# Fitting an antibody to a serine/threonine protein phosphatase

The site on this serine/threonine protein phosphatase posed a problem of mixed chemistry. Across its strands and helices, carboxylates lay beside aromatic and aliphatic side chains, and an antibody Fv had to accommodate both charge and nonpolar surface. All structures and outcomes here were computed, and none was measured.

Target sequence: MRNLKDGIRSLVKIDFYGNVHKYFRGTDKDKRCENEVRILKALEERGCDFVPKLLDFDLAEDYICTTNCGSPAPNISRKKSDSLFAKLEKEFGVQHDDPEPRNITYNEKEGKFCVIDFELSTLLPMPAIEESSEEE

Starting Fv, numbered sequentially along each chain: VH: EVQLQQSGPELVKPGASVKMSCKASGYDILDGRINWVKQSHGKSLEWIGRIFPSIDIIFYNQKFKGKATLTVDKSSRTAHMELRSLTSADSALYFCVRLGMENGTLQIYWGQGTTVTVSS VL: DILLTQSPAILSVSPGERVSFSCRASQSVSSFLHWYQQRTNGSPRLVIKYASTLESGIPSRFSGSGSGTDFTLSINSVESEDIADYYCQQIYRGPPTFGGGTKLEIK

Co-folded model of the target and the binder:
Amino acid sequence: MRNLKDGIRSLVKIDFYGNVHKYFRGTDKDKRCENEVRILKALEERGCDFVPKLLDFDLAEDYICTTNCGSPAPNISRKKSDSLFAKLEKEFGVQHDDPEPRNITYNEKEGKFCVIDFELSTLLPMPAIEESSEEE
Amino acid sequence: EVQLQQSGPELVKPGASVKMSCKASGYDILDGRINWVKQSHGKSLEWIGRIFPSIDIIFYNQKFKGKATLTVDKSSRTAHMELRSLTSADSALYFCVRLGMENGTLQIYWGQGTTVTVSS
Amino acid sequence: DILLTQSPAILSVSPGERVSFSCRASQSVSSFLHWYQQRTNGSPRLVIKYASTLESGIPSRFSGSGSGTDFTLSINSVESEDIADYYCQQIYRGPPTFGGGTKLEIK
Repeated sequence: MRNLKDGIRSLVKIDFYGNVHKYFRGTDKDKRCENEVRILKALEERGCDFVPKLLDFDLAEDYICTTNCGSPAPNISRKKSDSLFAKLEKEFGVQHDDPEPRNITYNEKEGKFCVIDFELSTLLPMPAIEESSEEE
Repeated sequence: EVQLQQSGPELVKPGASVKMSCKASGYDILDGRINWVKQSHGKSLEWIGRIFPSIDIIFYNQKFKGKATLTVDKSSRTAHMELRSLTSADSALYFCVRLGMENGTLQIYWGQGTTVTVSS
Repeated sequence: DILLTQSPAILSVSPGERVSFSCRASQSVSSFLHWYQQRTNGSPRLVIKYASTLESGIPSRFSGSGSGTDFTLSINSVESEDIADYYCQQIYRGPPTFGGGTKLEIK
């Protein structure tokens, strides 16, 4: 078990199963925790597979546990980063509050980039199915 | 299937300490949360605290800080709660309770309880 | 701490009758409230989770409703096996807290 982050806004640890435990701290921790739970639940219901899955939570303790989406990938190109945040909004109706490469990880087990940190994200209605001109 | 087996009844003197155990079978104790709950005469229930064995994080109800100490022995897969400086107010039934998510569904399992009786 | 008040202390009904248990919170707990059944000499058993979701293995005669501060557990046709104490628990804010319980008796 190892600390990934121990800061003013959160404590993040990885257990020996590889799952990520996050304890919200500081300003508005209750609201930030509740919002991340709400967003992650909605993303799972909507079929988004490039975000953490919510495994456990406890709002009374400002706590969540999620699957591990890999190590930070700050070297991701801006084009790929922008594409992921756009996909999140356009296909799954989640607008990330901080659409920057620092919120992107690389999941080596699944071979893909993931978006993390939804504590201040906005949940929109499920988007209608649209034709896409973008191919990956 | 998940089962929580708690240690047997304790009869202790005021001022002493007691340490009770909770052993899981049918799941890995490191895969979930272990809570402890006190049930007093008159049937009131009070949450004492919670330990996350996989990450060694413990939360206490403020009322029980200094009274209760929660630990987990990972090798024997056994959770423990120690109560110190016992008084008659500590006489109660104490449960361990496992919480965790399985296939997106919350699962809650209670042990059978350990009775603590504090008498002079 | 969020206070949960259960009323009445005792419900006494005939077999087959509908019964309702009340739990009121001192402040909103949204939908983060569980209901437990505890038979004599038994451990609590989860019946309803998150205000209204029936736990697997619990008979469909049990149901839960409410949000915010006012919650209800109902049994639409009471059976003798339902004789127990029933507790609500909030898991929304601060330390989890329990109501004082309501005892169900069959006449």

The starting design, the first baseline, had no reliably modelled binding mode.

## Heavy-chain p.Phe52Thr

Against the baseline, p.Phe52Thr held a large advantage in predicted binding and was carried forward. A defined complex emerged, with this CDR-H2 threonine just grazing target His21 and Tyr23. Such light contact suggested that removing the bulky ring mattered more than anything threonine added.

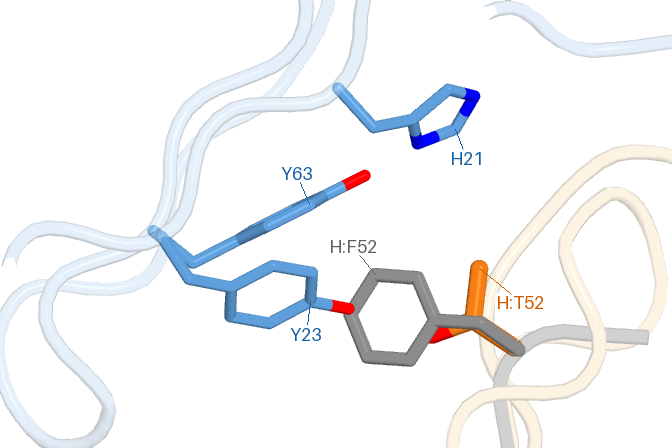
Heavy-chain p.Phe52Thr is shown with the old side chain gray, the new one orange, and target His21, Tyr23 and Tyr63 blue. In every panel, a dashed line is a polar contact in that particular model; the text counts only contacts that most of the models share.

## Light-chain p.Ile91Phe

The p.Ile91Phe mutation sharply lowered predicted affinity and was discarded. In CDR-L3, isoleucine had only brushed target Leu59 and Ala60. With phenylalanine the complex could not be placed reliably, perhaps because the ring needed more room.

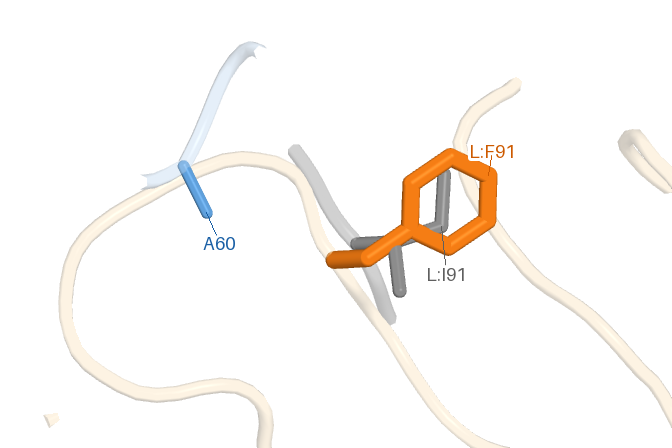
Light-chain p.Ile91Phe is overlaid on the earlier pose, beside target Ala60.

## Heavy-chain p.Ile55Val

When p.Ile55Val was applied, binding was predicted to strengthen, and the variant became the baseline. Isoleucine in CDR-H2 had rested against target Met1, Lys13, Asp15, His21 and Tyr23. Valine gave up Met1 and Tyr23 but added a backbone hydrogen bond to Lys13, possibly by sitting closer to the strand. Heavy-chain Asp56 picked up target Met1, while heavy-chain Phe59 left target Glu61.

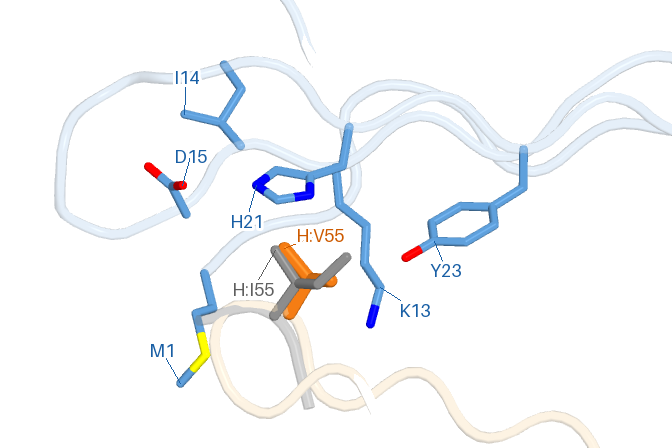
Heavy-chain p.Ile55Val is shown among target Met1, Lys13, Asp15, His21 and Tyr23.

## Heavy-chain p.Asn35His

The p.Asn35His mutation was expected to leave the complex about as stable, and was not kept. Asparagine in CDR-H1 had skimmed target Glu61. Histidine also reached target Asp58, but neither contact was substantial.

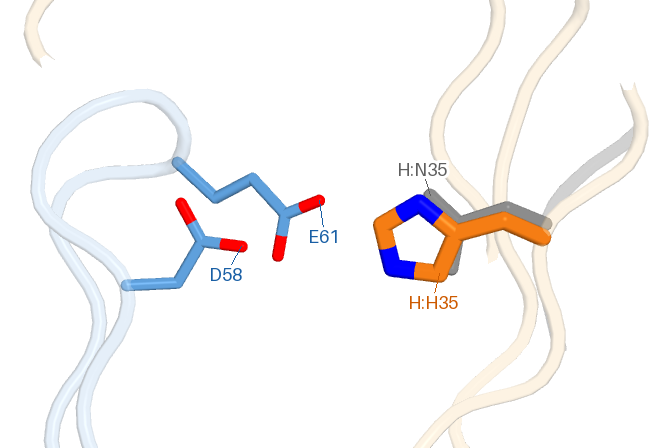
Heavy-chain p.Asn35His is shown near target Asp58 and Glu61.

## Light-chain p.Phe32Met

For p.Phe32Met, the predicted binding outlook was neutral, and phenylalanine stayed. Both side chains lay against target Phe57 and Leu59 from CDR-L1, so a flexible nonpolar chain could apparently stand in for the ring.

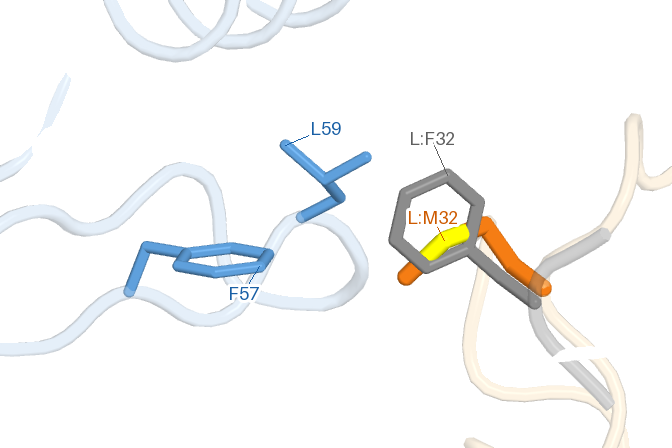
Light-chain p.Phe32Met is shown with target Phe57 and Leu59.

## Light-chain p.Tyr92Arg

Between p.Tyr92Arg and the baseline, predicted binding was a tie, and tyrosine remained. This CDR-L3 tyrosine had hydrogen-bonded to target Glu34, packed against Glu34 and Leu59, and shared a backbone hydrogen bond with Ala60. Arginine exchanged these for a salt bridge to Glu34, while light-chain Phe32 lost target Phe57. The charge pair seemed only to offset the losses.

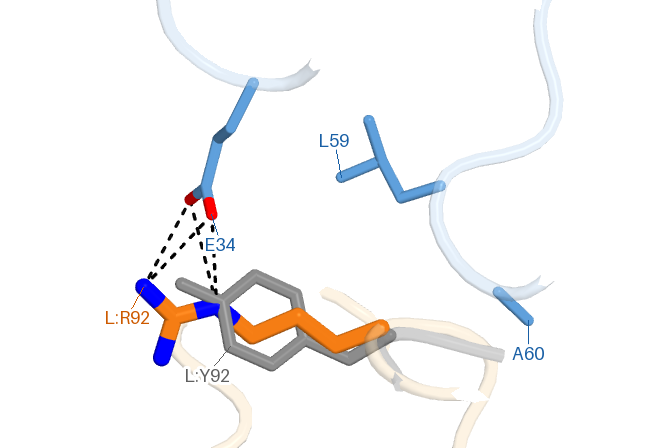
Light-chain p.Tyr92Arg is shown with target Glu34, Leu59 and Ala60.

## Heavy-chain p.Leu99Thr

The p.Leu99Thr mutation raised predicted affinity and joined the baseline. Neither side chain at this CDR-H3 position touched the target consistently. However, heavy-chain Arg33 gained a hydrogen bond to the backbone of target Phe57, heavy-chain Met101 settled against that residue, and heavy-chain Phe59 regained target Glu61. The smaller side chain may have let the loops seat better.

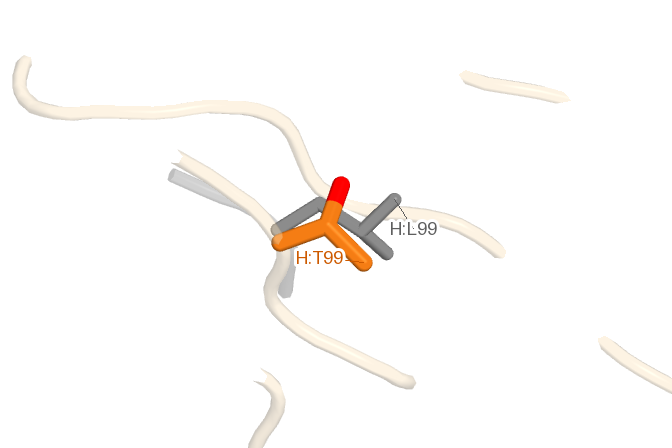
Heavy-chain p.Leu99Thr is shown with no target residue close enough to draw.

## Heavy-chain p.Arg50Ile and p.Thr52Gly

When p.Arg50Ile and p.Thr52Gly were applied together in CDR-H2, binding was predicted to weaken greatly, and both were dropped. Arginine had formed salt bridges with target Asp58 and Glu61, whereas threonine had only skirted target His21, Tyr23, Glu61 and Tyr63. No dependable pose remained. Lost charge pairing was a plausible cause, but glycine could also have loosened the loop.

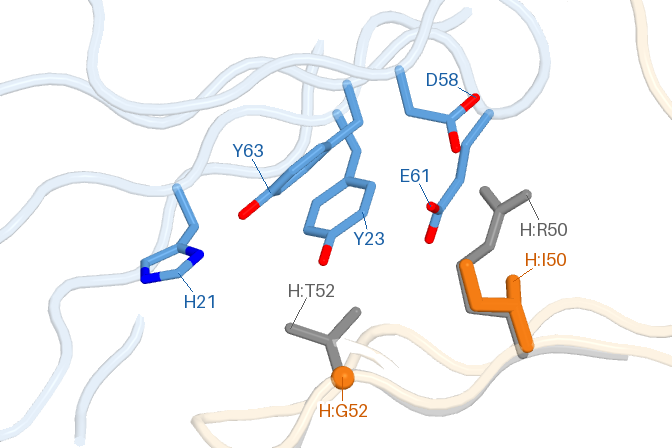
Heavy-chain p.Arg50Ile and p.Thr52Gly are overlaid on the earlier pose, with target His21, Tyr23, Asp58, Glu61 and Tyr63.

## Heavy-chain p.Val55Asp and p.Gly100Asp

Together, p.Val55Asp and p.Gly100Asp were expected to weaken the complex severely, and neither was retained. Valine had covered target Met1, Lys13, Asp15 and His21, with its backbone bond to Lys13, and the CDR-H3 glycine had grazed target Asp56. The variant had no well-defined pose. Each new carboxylate might have been repelled by a target aspartate, though the trial could not separate them.

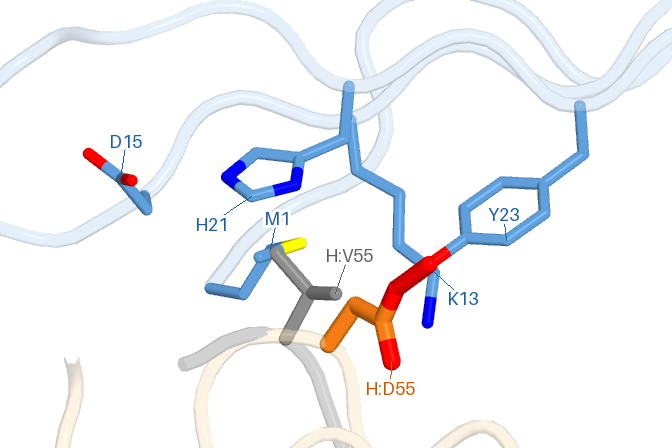
Heavy-chain p.Val55Asp is shown with target Met1, Lys13, Asp15, His21 and Tyr23.

## Light-chain p.Phe32Ile

The predicted binding outlook for p.Phe32Ile was strongly negative, so the baseline stood. Isoleucine kept target Leu59 but lost target Phe57. Heavy-chain Met101 also lost Phe57, and light-chain Gly94 lost its backbone hydrogen bond with target Ala60. Since methionine had been tolerated, the shorter, β-branched isoleucine probably lacked the necessary reach or shape.

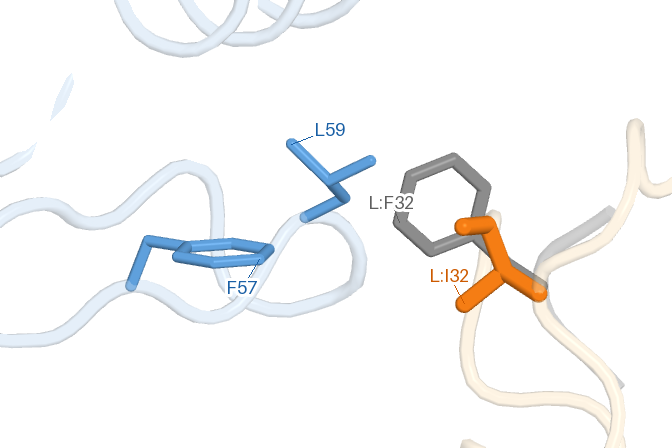
Light-chain p.Phe32Ile is shown with target Phe57 and Leu59.

## Heavy-chain p.Ser54Lys

Against p.Ser54Lys, the baseline held the advantage in predicted binding and was kept. Serine in CDR-H2 had lightly touched target Met1, Asp15 and His21. Lysine lay against target Asp15 and Tyr17 without forming a salt bridge, and heavy-chain Val55 lost Asp15. The long side chain may have displaced its neighbor.

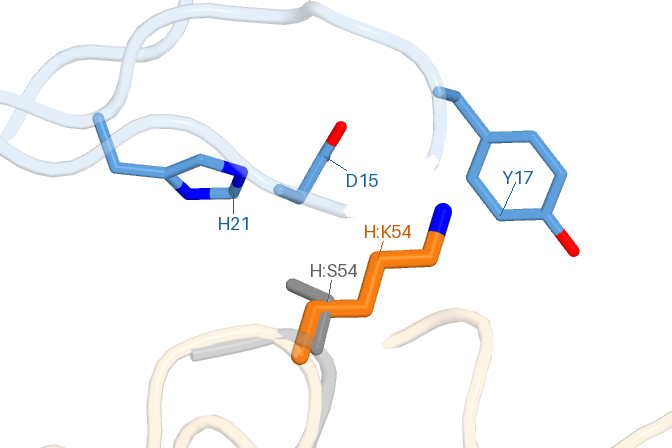
Heavy-chain p.Ser54Lys is shown with target Asp15, Tyr17 and His21.

## Heavy-chain p.Asp28Thr

The p.Asp28Thr mutation left predicted affinity essentially unchanged and was not adopted. Aspartate in CDR-H1 had hydrogen-bonded to target Tyr17, whereas threonine made no lasting contact. Heavy-chain Asp31 took over the bond and packed against the ring, apparently compensating.

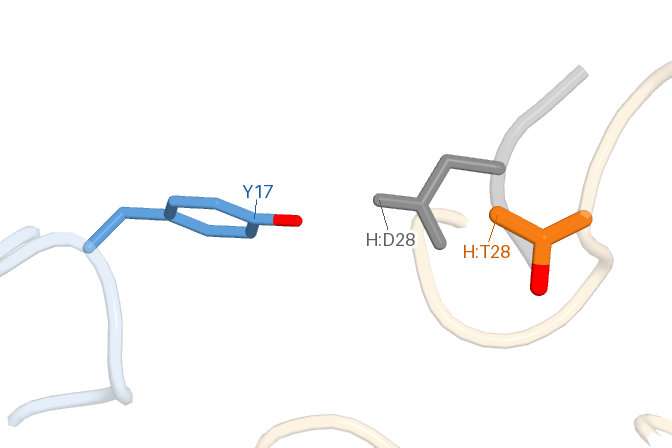
Heavy-chain p.Asp28Thr is shown with target Tyr17.

## Light-chain p.Tyr92Ala

When p.Tyr92Ala was applied, the modelled hold on the target weakened, and tyrosine was retained. Its hydrogen bond to target Glu34 and its packing on Glu34 and Leu59 gave way to faint contact with Leu59 and Ala60. Light-chain Arg93 also lost its salt bridge to target Glu34. Unlike arginine, alanine offered no evident replacement.

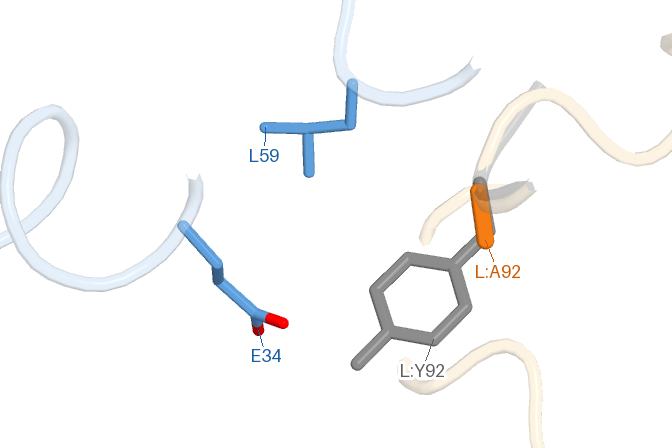
Light-chain p.Tyr92Ala is shown with target Glu34 and Leu59.

## Heavy-chain p.Asp31Phe and p.Ser54Ala

Together, p.Asp31Phe and p.Ser54Ala were expected to strengthen the complex, and both entered the baseline. In CDR-H1, phenylalanine packed against target Tyr17, where aspartate had made no steady contact. Alanine turned serine's glancing touch into packing on target Asp15. The new packing may have outweighed two lost backbone hydrogen bonds, from heavy-chain Val55 to target Lys13 and from light-chain Gly94 to target Ala60. Neither mutation could be credited alone.

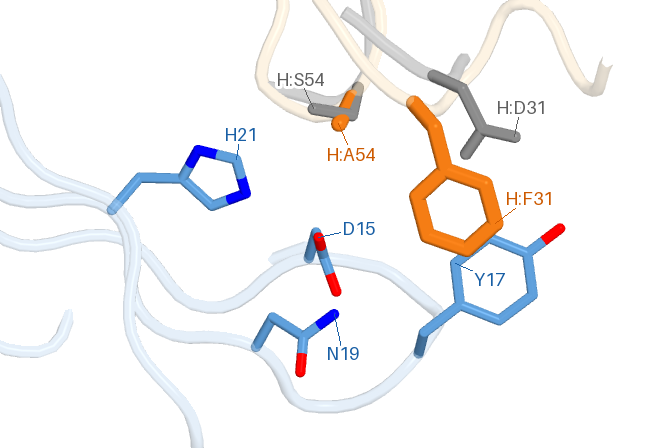
Heavy-chain p.Asp31Phe and p.Ser54Ala are shown with target Asp15, Tyr17, Asn19 and His21.

## Heavy-chain p.Phe31Trp

For p.Phe31Trp, the predicted binding outlook was neutral, and phenylalanine stayed. The larger indole only brushed target Tyr17 and Asn19, suggesting that close packing on Tyr17 was not essential at this position.

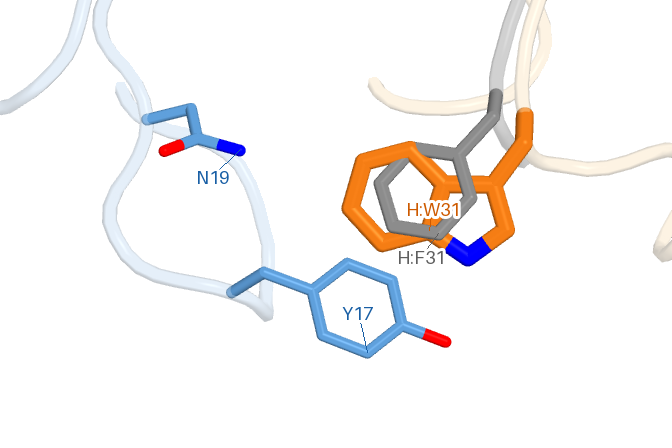
Heavy-chain p.Phe31Trp is shown with target Tyr17 and Asn19.

## Heavy-chain p.Phe31Gln

In predicted binding, p.Phe31Gln tied with the baseline and was not carried forward. Glutamine lay against target Tyr17 as phenylalanine had, so an aromatic ring appeared unnecessary.

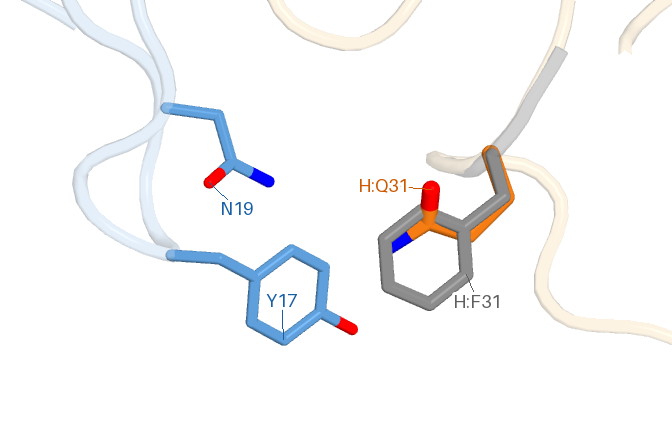
Heavy-chain p.Phe31Gln is shown with target Tyr17 and Asn19.

## The resulting design

The best design carried heavy-chain p.Asp31Phe, p.Phe52Thr, p.Ser54Ala, p.Ile55Val and p.Leu99Thr, with the light chain unchanged. It was predicted to bind far better than the start, through a confidently modelled interface.

Final Fv: VH: EVQLQQSGPELVKPGASVKMSCKASGYDILFGRINWVKQSHGKSLEWIGRITPAVDIIFYNQKFKGKATLTVDKSSRTAHMELRSLTSADSALYFCVRTGMENGTLQIYWGQGTTVTVSS VL: DILLTQSPAILSVSPGERVSFSCRASQSVSSFLHWYQQRTNGSPRLVIKYASTLESGIPSRFSGSGSGTDFTLSINSVESEDIADYYCQQIYRGPPTFGGGTKLEIK

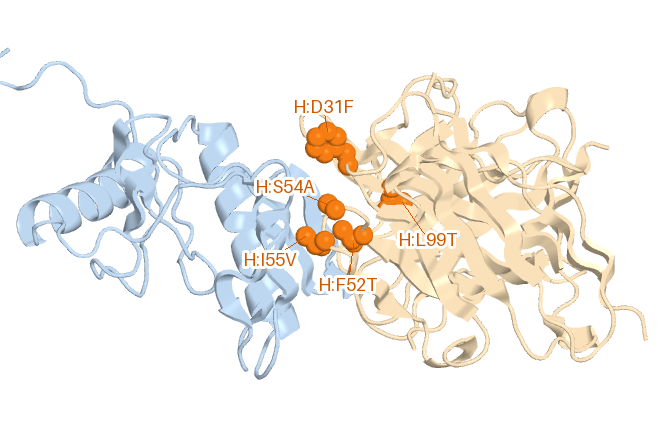
The final complex is shown with the target pale blue, the binder pale orange, and side chains differing from the start as orange spheres.

## What the target asked of a binder

The predictions favored positive charge opposite the target's carboxylates. Heavy-chain Arg33 paired with target Asp56 and Asp58, heavy-chain Arg50 with target Asp58 and Glu61, and light-chain Arg93 with target Asp30 and Glu34. Target Glu34 was also served by a long hydrogen-bond donor, tyrosine or arginine, at light-chain position 92.

Target Phe57 and Leu59 called for nonpolar reach, supplied by phenylalanine or methionine at light-chain position 32, with heavy-chain Met101 also covering Phe57. The strands bearing target Lys13, Asp15, His21 and Tyr23 suited the compact heavy-chain Thr52, Ala54 and Val55, alongside Ile57. Heavy-chain Asp28, Leu30 and Phe31 surrounded target Tyr17, with position 31 equally accepting tryptophan or glutamine. Away from the contact surface, threonine was preferred to leucine at heavy-chain position 99.

The predictions disfavored phenylalanine at heavy-chain position 52 or light-chain position 91, lysine at heavy-chain position 54, isoleucine at light-chain position 32 and alanine at light-chain position 92. They also argued against two heavy-chain combinations, tested only as pairs: stripping Arg50 and Thr52 of their polar groups, and placing aspartates at positions 55 and 100, near the target's own acids.